Designing a minibinder against elongation factor Ts

The target, bacterial elongation factor Ts: MEVSIEKIKILRSTTGAGMLDCKSALEEADGDVDKAVEILRKRGAIKAAKKADRATKEGIVYSYIHHNEKIGVLLLLGCETDFVARTDEFHELAKKICFQIASMNPQWISREEVPEEVINKEKEIYAEELKDSNKPENVREKIIENKLEKFFQEQCLLEQEYVFGEGEKIKDLITELVAKVGENITIAKFARFAVGE

The starting binder, 79 residues long: GYEGLSPAERAKAQLAELERMSGRELGRKYPTELEMIEAFIDLIVLFRKDYPHSRSRPSKRLMRALRRVYRAWLRAAAQ

The predicted pose of the binder on its target:
């Protein structure tokens, strides 16, 4: 199957990946641009995982005040060097994350930050909803696990689907930039204030 | 003008209005990407007011409709 130069250009502009990476991904995808995007995302995730333990002592503080002044967001986005911190791509990522926080009101950065007491209270709520069901215990346990998974996807910033994206999560946006710049990037801290909350 | 409607009902009505607009009309209403994004944030926040629980979120149907409008805006802005 022949790899189109036109498709390579589309893939490069869409993903920001290098020419050779785009060509090899299209070859693996048999010319299917959508499949090639998924291949590149998978490769980038592997690269990002190798960097995930690196300390992020540099970065920026980024702020967003909604146009009506009723919502405000402050974000600390970390990276390894001031060079990456100064890039337009890093600032654009920070801006997107602030839009996400403003709109979707996440309560935590990651599921690892959710207190055990909160998780246990959620499980109690789900168990109460199922107490009158005739379902076996193993089925009820699976339903509770699925509800808890949905809870994390709704309440943890990294696991939220980006509102203005094509199905990628916030963690995917971070992973993509890590793959491009070769430095670990972390959401260190955020705050959201809203009038009347 | 959406007196008598709940927050979520108002957001649905506003979104339906945007869905009927062409990309050209959307570009006139929202001259910049920031204005379009902030209009969407307004709609999402308004939907969430009917669901004050920490779990409230826009439905998948709502999100697909929002994304269709956003893409129509993007296509018009690229011209």
């Amino acid at each position: 199957m022949e790899v189109s130069i036109e498709k390579i250009k589309i893939l490069r502009s869409t993903t920001g990946a290098g020419m050779l990476d785009c060509k090899s991904a299209l070859e693996e995808a048999d010319g299917d641009v959508d499949k090639a995007v998924e291949i590149l995302r998978k490769r980038g995730a592997i690269k990002a995982a190798k960097k995930a333990d690196r300390a992020t002592k540099e970065g920026i503080v980024y702020s967003y005040i909604h146009h009506n002044e009723k919502i405000g967001v402050l974000l600390l986005l970390g990276c390894e060097t001031d060079f990456v911190a100064r890039t337009d791509e890093f600032h654009e990522l920070a801006k997107k994350i602030c839009f996400q926080i403003a709109s979707m009101n996440p309560q935590w950065i990651s599921r690892e930050e959710v207190p055990e007491e909160v998780i246990n209270k959620e499980k109690e709520i789900y168990a109460e909803e199922l107490k009158d069901s005739n379902k076996p215990e193993n089925v009820r346990e699976k339903i509770i696990e699925n509800k808890l998974e949905k809870f994390f996807q709704e309440q943890c910033l990294l696991e939220q689907e980006y509102v203005f994206g094509e199905g990628e999560k916030i963690k995917d946006l971070i992973t993509e930039l890590v793959a491009k710049v070769g430095e670990n990037i972390t959401i260190a801290k955020f705050a959201r204030f809203a009038v009347g909350e | 003008g959406y007196e008598g409607l709940s927050p979520a009902e108002r957001a649905k009505a506003q979104l339906a209005e945007l869905e009927r607009m062409s990309g050209r009309e959307l570009g006139r209403k929202y001259p910049t990407e920031l204005e379009m994004i902030e209009a969407f944030i307004d709609l999402i926040v308004l939907f969430r007011k009917d669901y004050p629980h920490s779990r409230s979120r826009p439905s998948k149907r709502l999100m697909r409709a929002l994304r269709r409008v956003y893409r129509a805006w993007l296509r018009a802005a690229a011209q």

The site centres on the target's Y64 in a strand, F99 and S103 in a helix, and V163 and F164 in a loop. The binder's third helix covers this largely hydrophobic patch with L34, I37, F40, I41 and I44, while its E38 and D42 face the target's loop histidines, H66 and H67. The binder's following loop and fourth helix bring arginines to the target's E122, E154, E161 and E166.

All structures and binding changes here come from computer predictions, not measurements. Each step makes one replacement in the reference, the best binder so far, and only an improvement is carried forward.

1. Q: Does G27V compromise predicted binding relative to the starting design? A: No, the two are about level. Position 27 lies in the binder's second helix, where neither glycine nor valine keeps a consistent contact with the target. The starting design remains the reference.

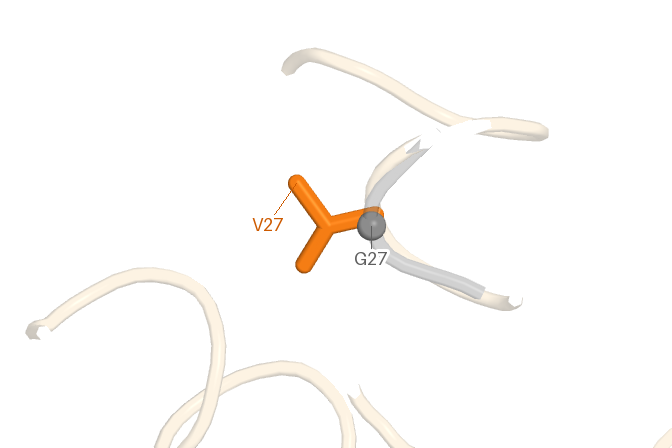
Close-up of G27V, with the old residue gray and the new one orange; target residues, blue when shown, are too distant to appear. These views use one predicted model apiece and draw its polar contacts as dashes; some don't hold up in repeat predictions, and the text doesn't count them.

2. Q: Consider I41H. Does it raise, lower or preserve predicted binding? A: It lowers it sharply. The binder's I41, in the third helix, rests against the target's Y64, H66, F99 and S103. Histidine keeps all of these but Y64. The binder's E38 also loses Y64, and its I44 leaves the target's S103, while new contacts at the edges fail to compensate. A flat, polar ring is probably a poor substitute for a branched hydrocarbon in this enclosed spot.

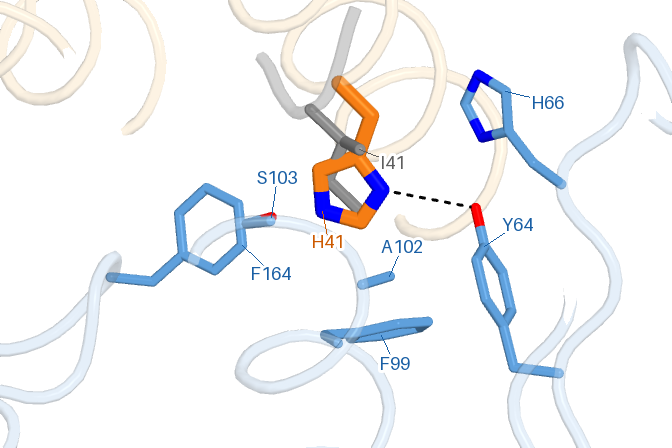
I41H among the target's Y64, H66, F99, A102, S103 and F164.

3. Q: Does R67S reduce the binder's predicted affinity? A: No, it seems steady. The binder's R67, in the fourth helix, forms a salt bridge with the target's E161 and a hydrogen bond to the backbone of V163. Serine only grazes the target's G165, which suggests that those polar links contribute little overall.

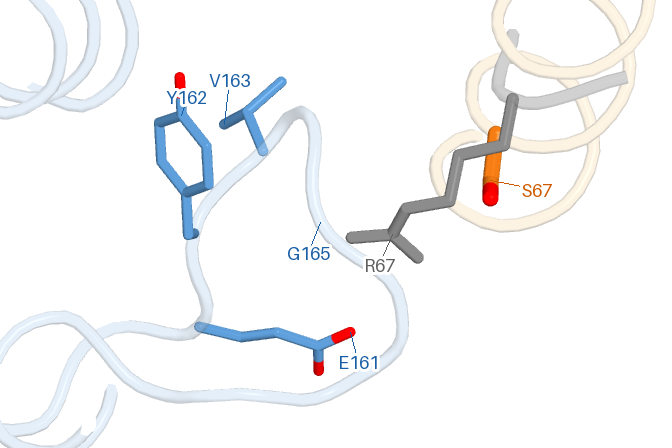
R67S beside the target's E161, Y162, V163 and G165.

4. Q: Does R71K compromise modelled binding relative to the reference? A: No, it roughly matches it. At this fourth-helix position, lysine keeps both the positive charge and the salt bridge with the target's E166, so either basic side chain appears to serve.

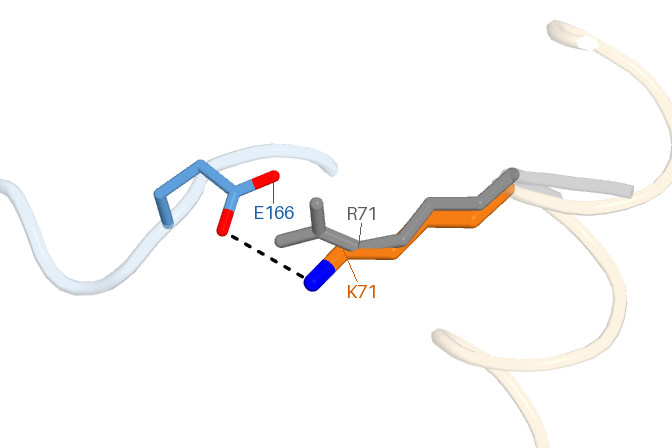
R71K with the target's E166.

5. Q: Consider R55H. Is binding expected to rise, fall or hold? A: It is expected to hold. The binder's R55, in the loop after the third helix, pairs with the target's E122. Histidine gives up that salt bridge and just brushes the target's E154 and Q155. The charge pair seems dispensable, and the reference is still the starting design.

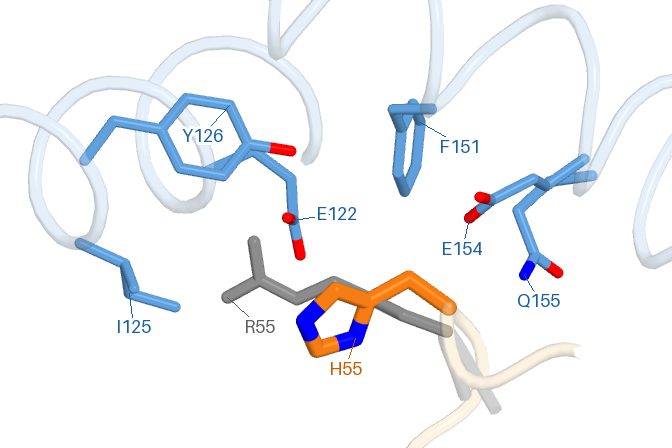
R55H near the target's E122, Y126, F151, E154 and Q155.

6. Q: Does D42L reduce the computed affinity for the target? A: No, it seems to increase. The binder's D42, in the third helix, hydrogen-bonds to the target's H66 and H67, whereas leucine makes only light contact with H66 and N68. Its neighbours gain, however: the binder's E38 adds hydrogen bonds to the target's H66 and H67, and its I41 reaches the target's A102. The benefit may therefore come more from a better-seated helix than from leucine's own packing. The D42L variant becomes the reference.

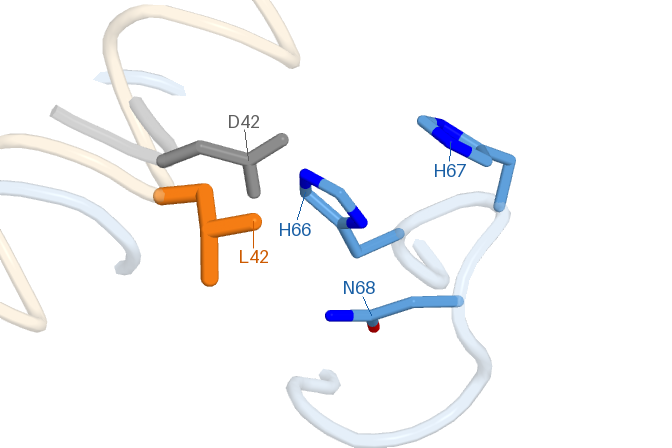
D42L facing the target's H66, H67 and N68.

7. Q: Does R55F compromise predicted binding relative to this reference? A: No, it is an improvement. The binder's loop residue trades its salt bridge with the target's E122 for packing against K150 and Q153 on a target helix. The methylene groups of those long side chains plausibly offer the ring a nonpolar surface. The binder's R48 also settles against the target's M104 and hydrogen-bonds to its backbone, though the binder's S54 loses a hydrogen bond to the target's Q155 and its R57 stops packing against E154. The reference now carries D42L and R55F.

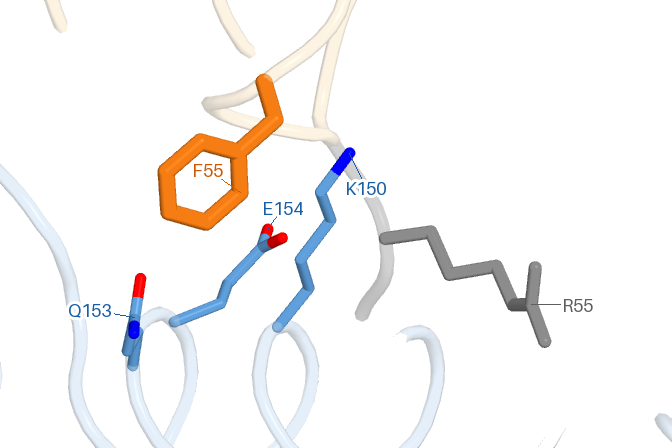
R55F with the target's K150, Q153 and E154, the old binder laid onto the new pose.

8. Q: Consider E38S. Does it raise, lower or preserve modelled binding? A: It lowers it. From the third helix, the binder's E38 lies along the target's Y64, H66 and H67, hydrogen-bonding to Y64 and to the backbone of H67. Serine retains only the contacts with H66, and the binder's I44 slips off the target's V163. Although serine is polar too, it is probably too short to span this surface.

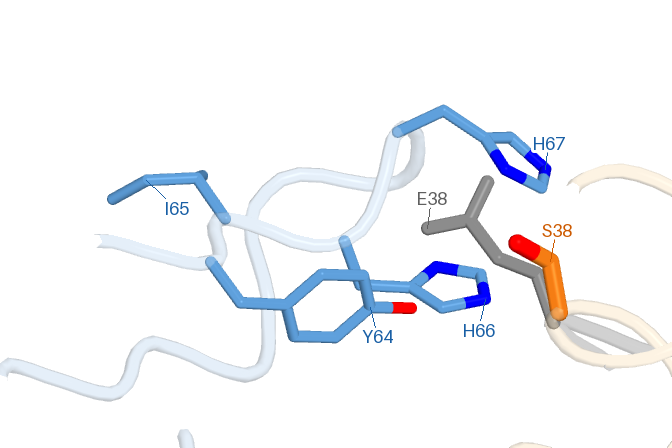
E38S alongside the target's Y64, I65, H66 and H67.

9. Q: Does Y70F reduce the binder's predicted affinity? A: No, it appears about the same. Both rings lean from the fourth helix onto the target's F164. The replacement removes only a hydroxyl, so the ring itself is likely what makes this contact. The reference keeps its tyrosine.

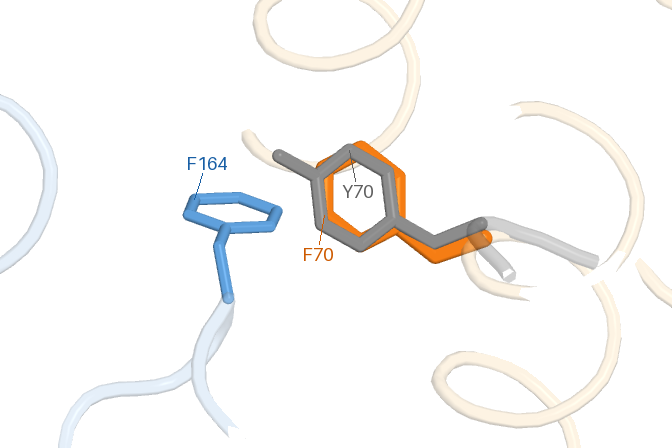
Y70F next to the target's F164.

10. Q: Does R67M compromise computed binding relative to the reference? A: No, they rank about equally. Methionine cannot make the arginine's salt bridge with the target's E161 and lies against F164 instead. Since serine is also tolerated here, the simplest reading is that neither contact matters much.

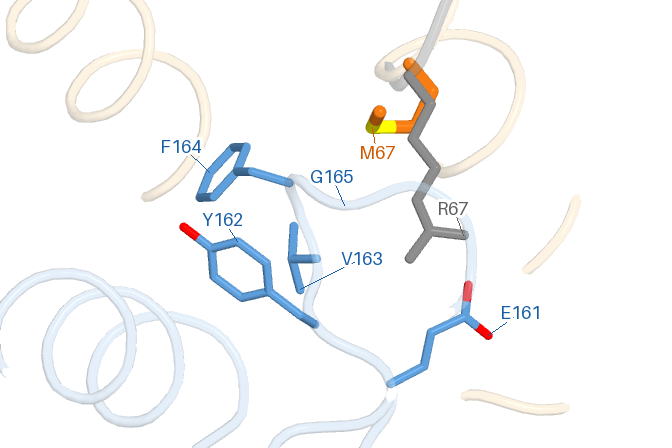
R67M by the target's E161, Y162, V163, F164 and G165.

11. Q: Consider I41W. What happens to predicted binding? A: It falls steeply. In the reference, the binder's I41 is surrounded by the target's Y64, H66, F99, A102 and F164. With tryptophan, the binder cannot be placed reliably on the target, so there are no new contacts to interpret. The indole is probably too large, and together with I41H this suggests a pocket suited to a compact aliphatic side chain.

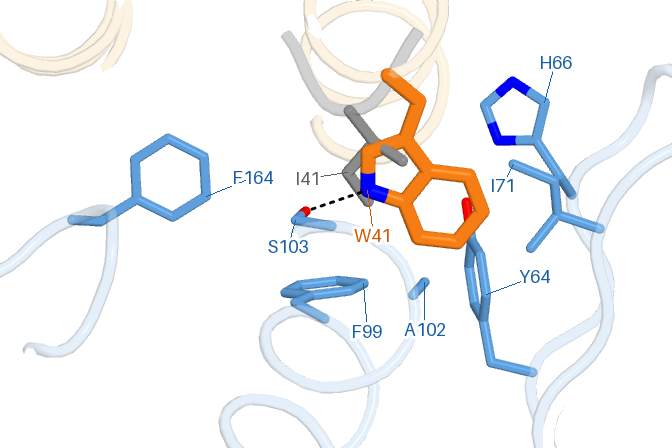
I41W with the target's Y64, H66, I71, F99, A102, S103 and F164.

12. Q: Does I37W reduce the modelled affinity? A: Yes, it seems to decrease. The binder's I37, one helical turn from I41, sits against the target's F99 and F164. Tryptophan touches both and also reaches the target's K95, so the contacts alone do not explain the drop. Its bulk may fit less comfortably against the two phenylalanines.

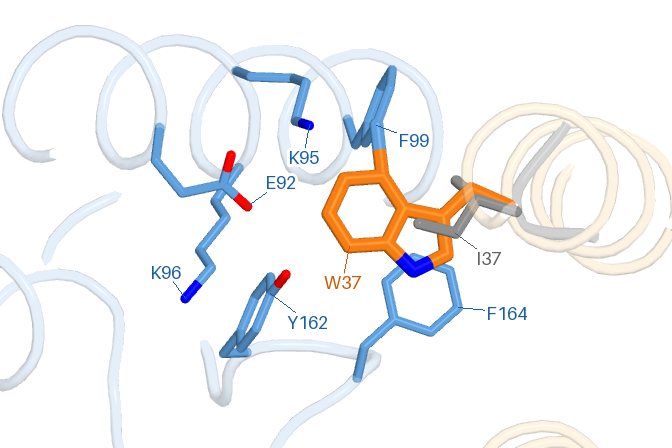
I37W near the target's K95, F99, Y162 and F164.

13. Q: Does I37Y compromise predicted binding relative to the reference? A: Yes, it does. Like isoleucine, tyrosine meets the target's F99 and F164, but the binder's Y70 now loses its own contact with F164. As both aromatic replacements fare worse, a large ring at position 37 may disturb the surrounding packing. Isoleucine stays.

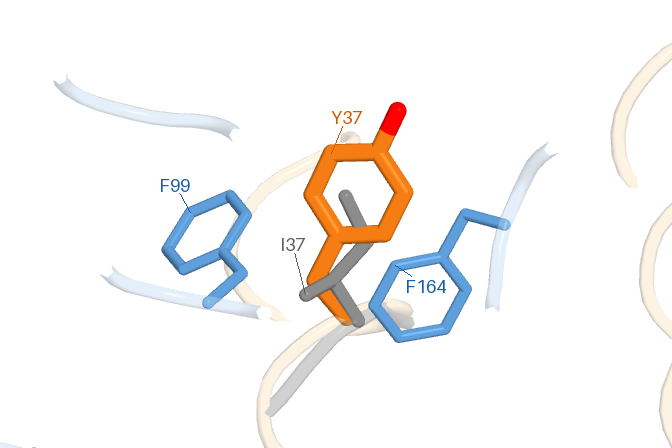
I37Y with the target's F99 and F164.

14. Q: Consider S54P. Does it raise, lower or preserve computed binding? A: It lowers it. The backbone of the binder's loop residue S54 hydrogen-bonds to the target's E154, whereas proline finds no lasting partner. The binder's F55 shifts toward the target's Q107, W108 and E122, its R48 leaves the target's M104, and its L42 leaves H66. Proline restricts the backbone and lacks an amide hydrogen, so it probably reshapes the loop.

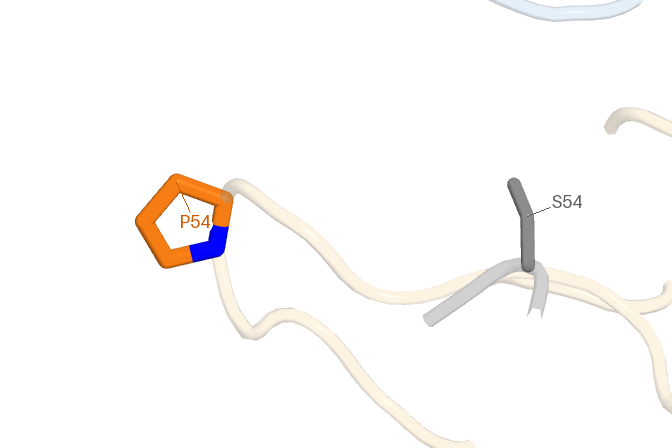
S54P, with the old binder laid onto the new pose and no target residue near enough to draw.

15. Q: Does L34F reduce the binder's expected affinity? A: No, it seems to hold steady. The binder's L34, early in the third helix, touches the target's F99. Phenylalanine keeps that contact and adds the target's Y64, while the binder's L42 loses touch with H66. There appears to be room for a ring here but no net benefit, so the reference keeps leucine.

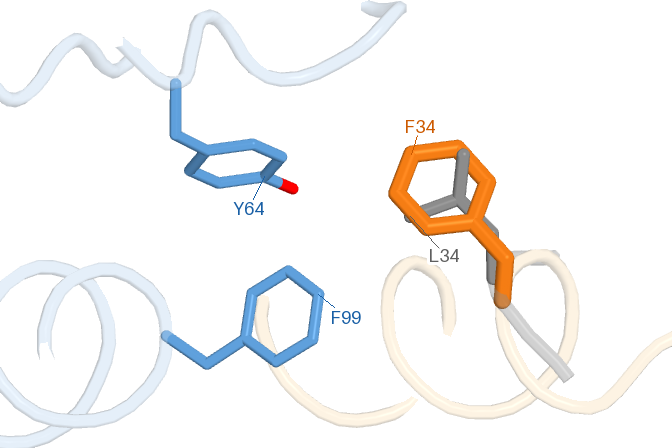
L34F beside the target's Y64 and F99.

16. Q: Does F55Y compromise modelled binding relative to the reference? A: Yes, it weakens it. Phenylalanine lies against the target's K150 and Q153, but tyrosine moves to Q155. The binder's R57 regains packing with the target's E154, yet its S54 loses the hydrogen bond to that residue, and its L42 and R71 part from the target's H66 and E166. The added hydroxyl may be hard to accommodate where the plain ring sits.

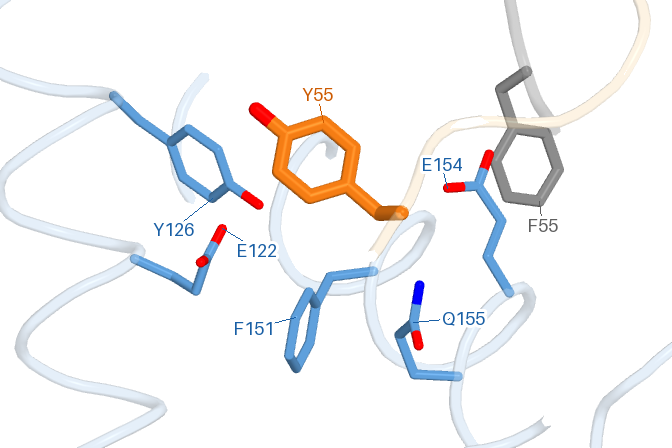
F55Y with the target's E122, Y126, F151, E154 and Q155, the old binder laid onto the new pose.

17. Q: Consider R67H. Does it raise, lower or preserve predicted binding? A: It preserves it. The binder's new histidine hydrogen-bonds to the backbone of the target's V163, in place of the salt bridge with E161. The binder's R71 also loses its pairing with the target's E166, which suggests that neither salt bridge is essential. The reference is unchanged.

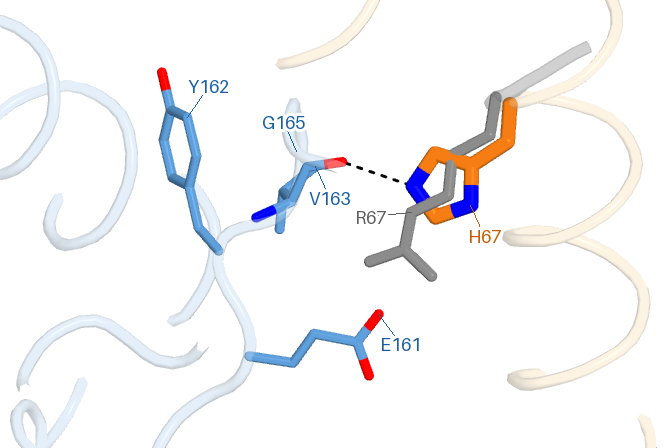
The binder's R67H near the target's E161, Y162, V163 and G165.

The best design in the series carries D42L and R55F. Its interface is predicted with confidence, and its computed binding ranks far above that of the start.

Its sequence: GYEGLSPAERAKAQLAELERMSGRELGRKYPTELEMIEAFILLIVLFRKDYPHSFSRPSKRLMRALRRVYRAWLRAAAQ

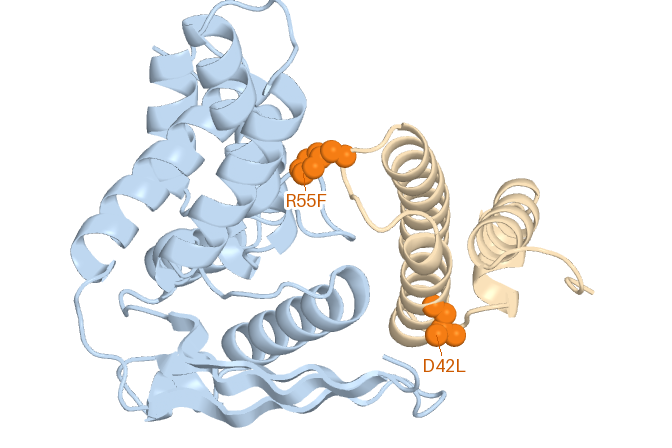
The whole final complex, with the target pale blue, the binder pale orange and the side chains from D42L and R55F as orange spheres.

Against this target, the predictions favor a hydrophobic helix face laid over the target's Y64, F99, V163 and F164. Isoleucine is preferred at binder positions 37 and 41: large aromatics are costly at 37, and histidine or tryptophan at 41 is the most damaging of all. Binder positions 34 and 70 also accept phenylalanine. The binder's F40, I44 and M63 share this patch, though no step tests them.

By the target's histidine loop, the predictions favor glutamate over the shorter serine at binder position 38, and leucine over aspartate at 42. In the binder's loop, they favor phenylalanine at 55, resting against the target's K150 and Q153, and argue against tyrosine there or proline at 54. The peripheral charges seem to matter less, since binder position 67 tolerates serine, methionine and histidine, and 71 tolerates lysine.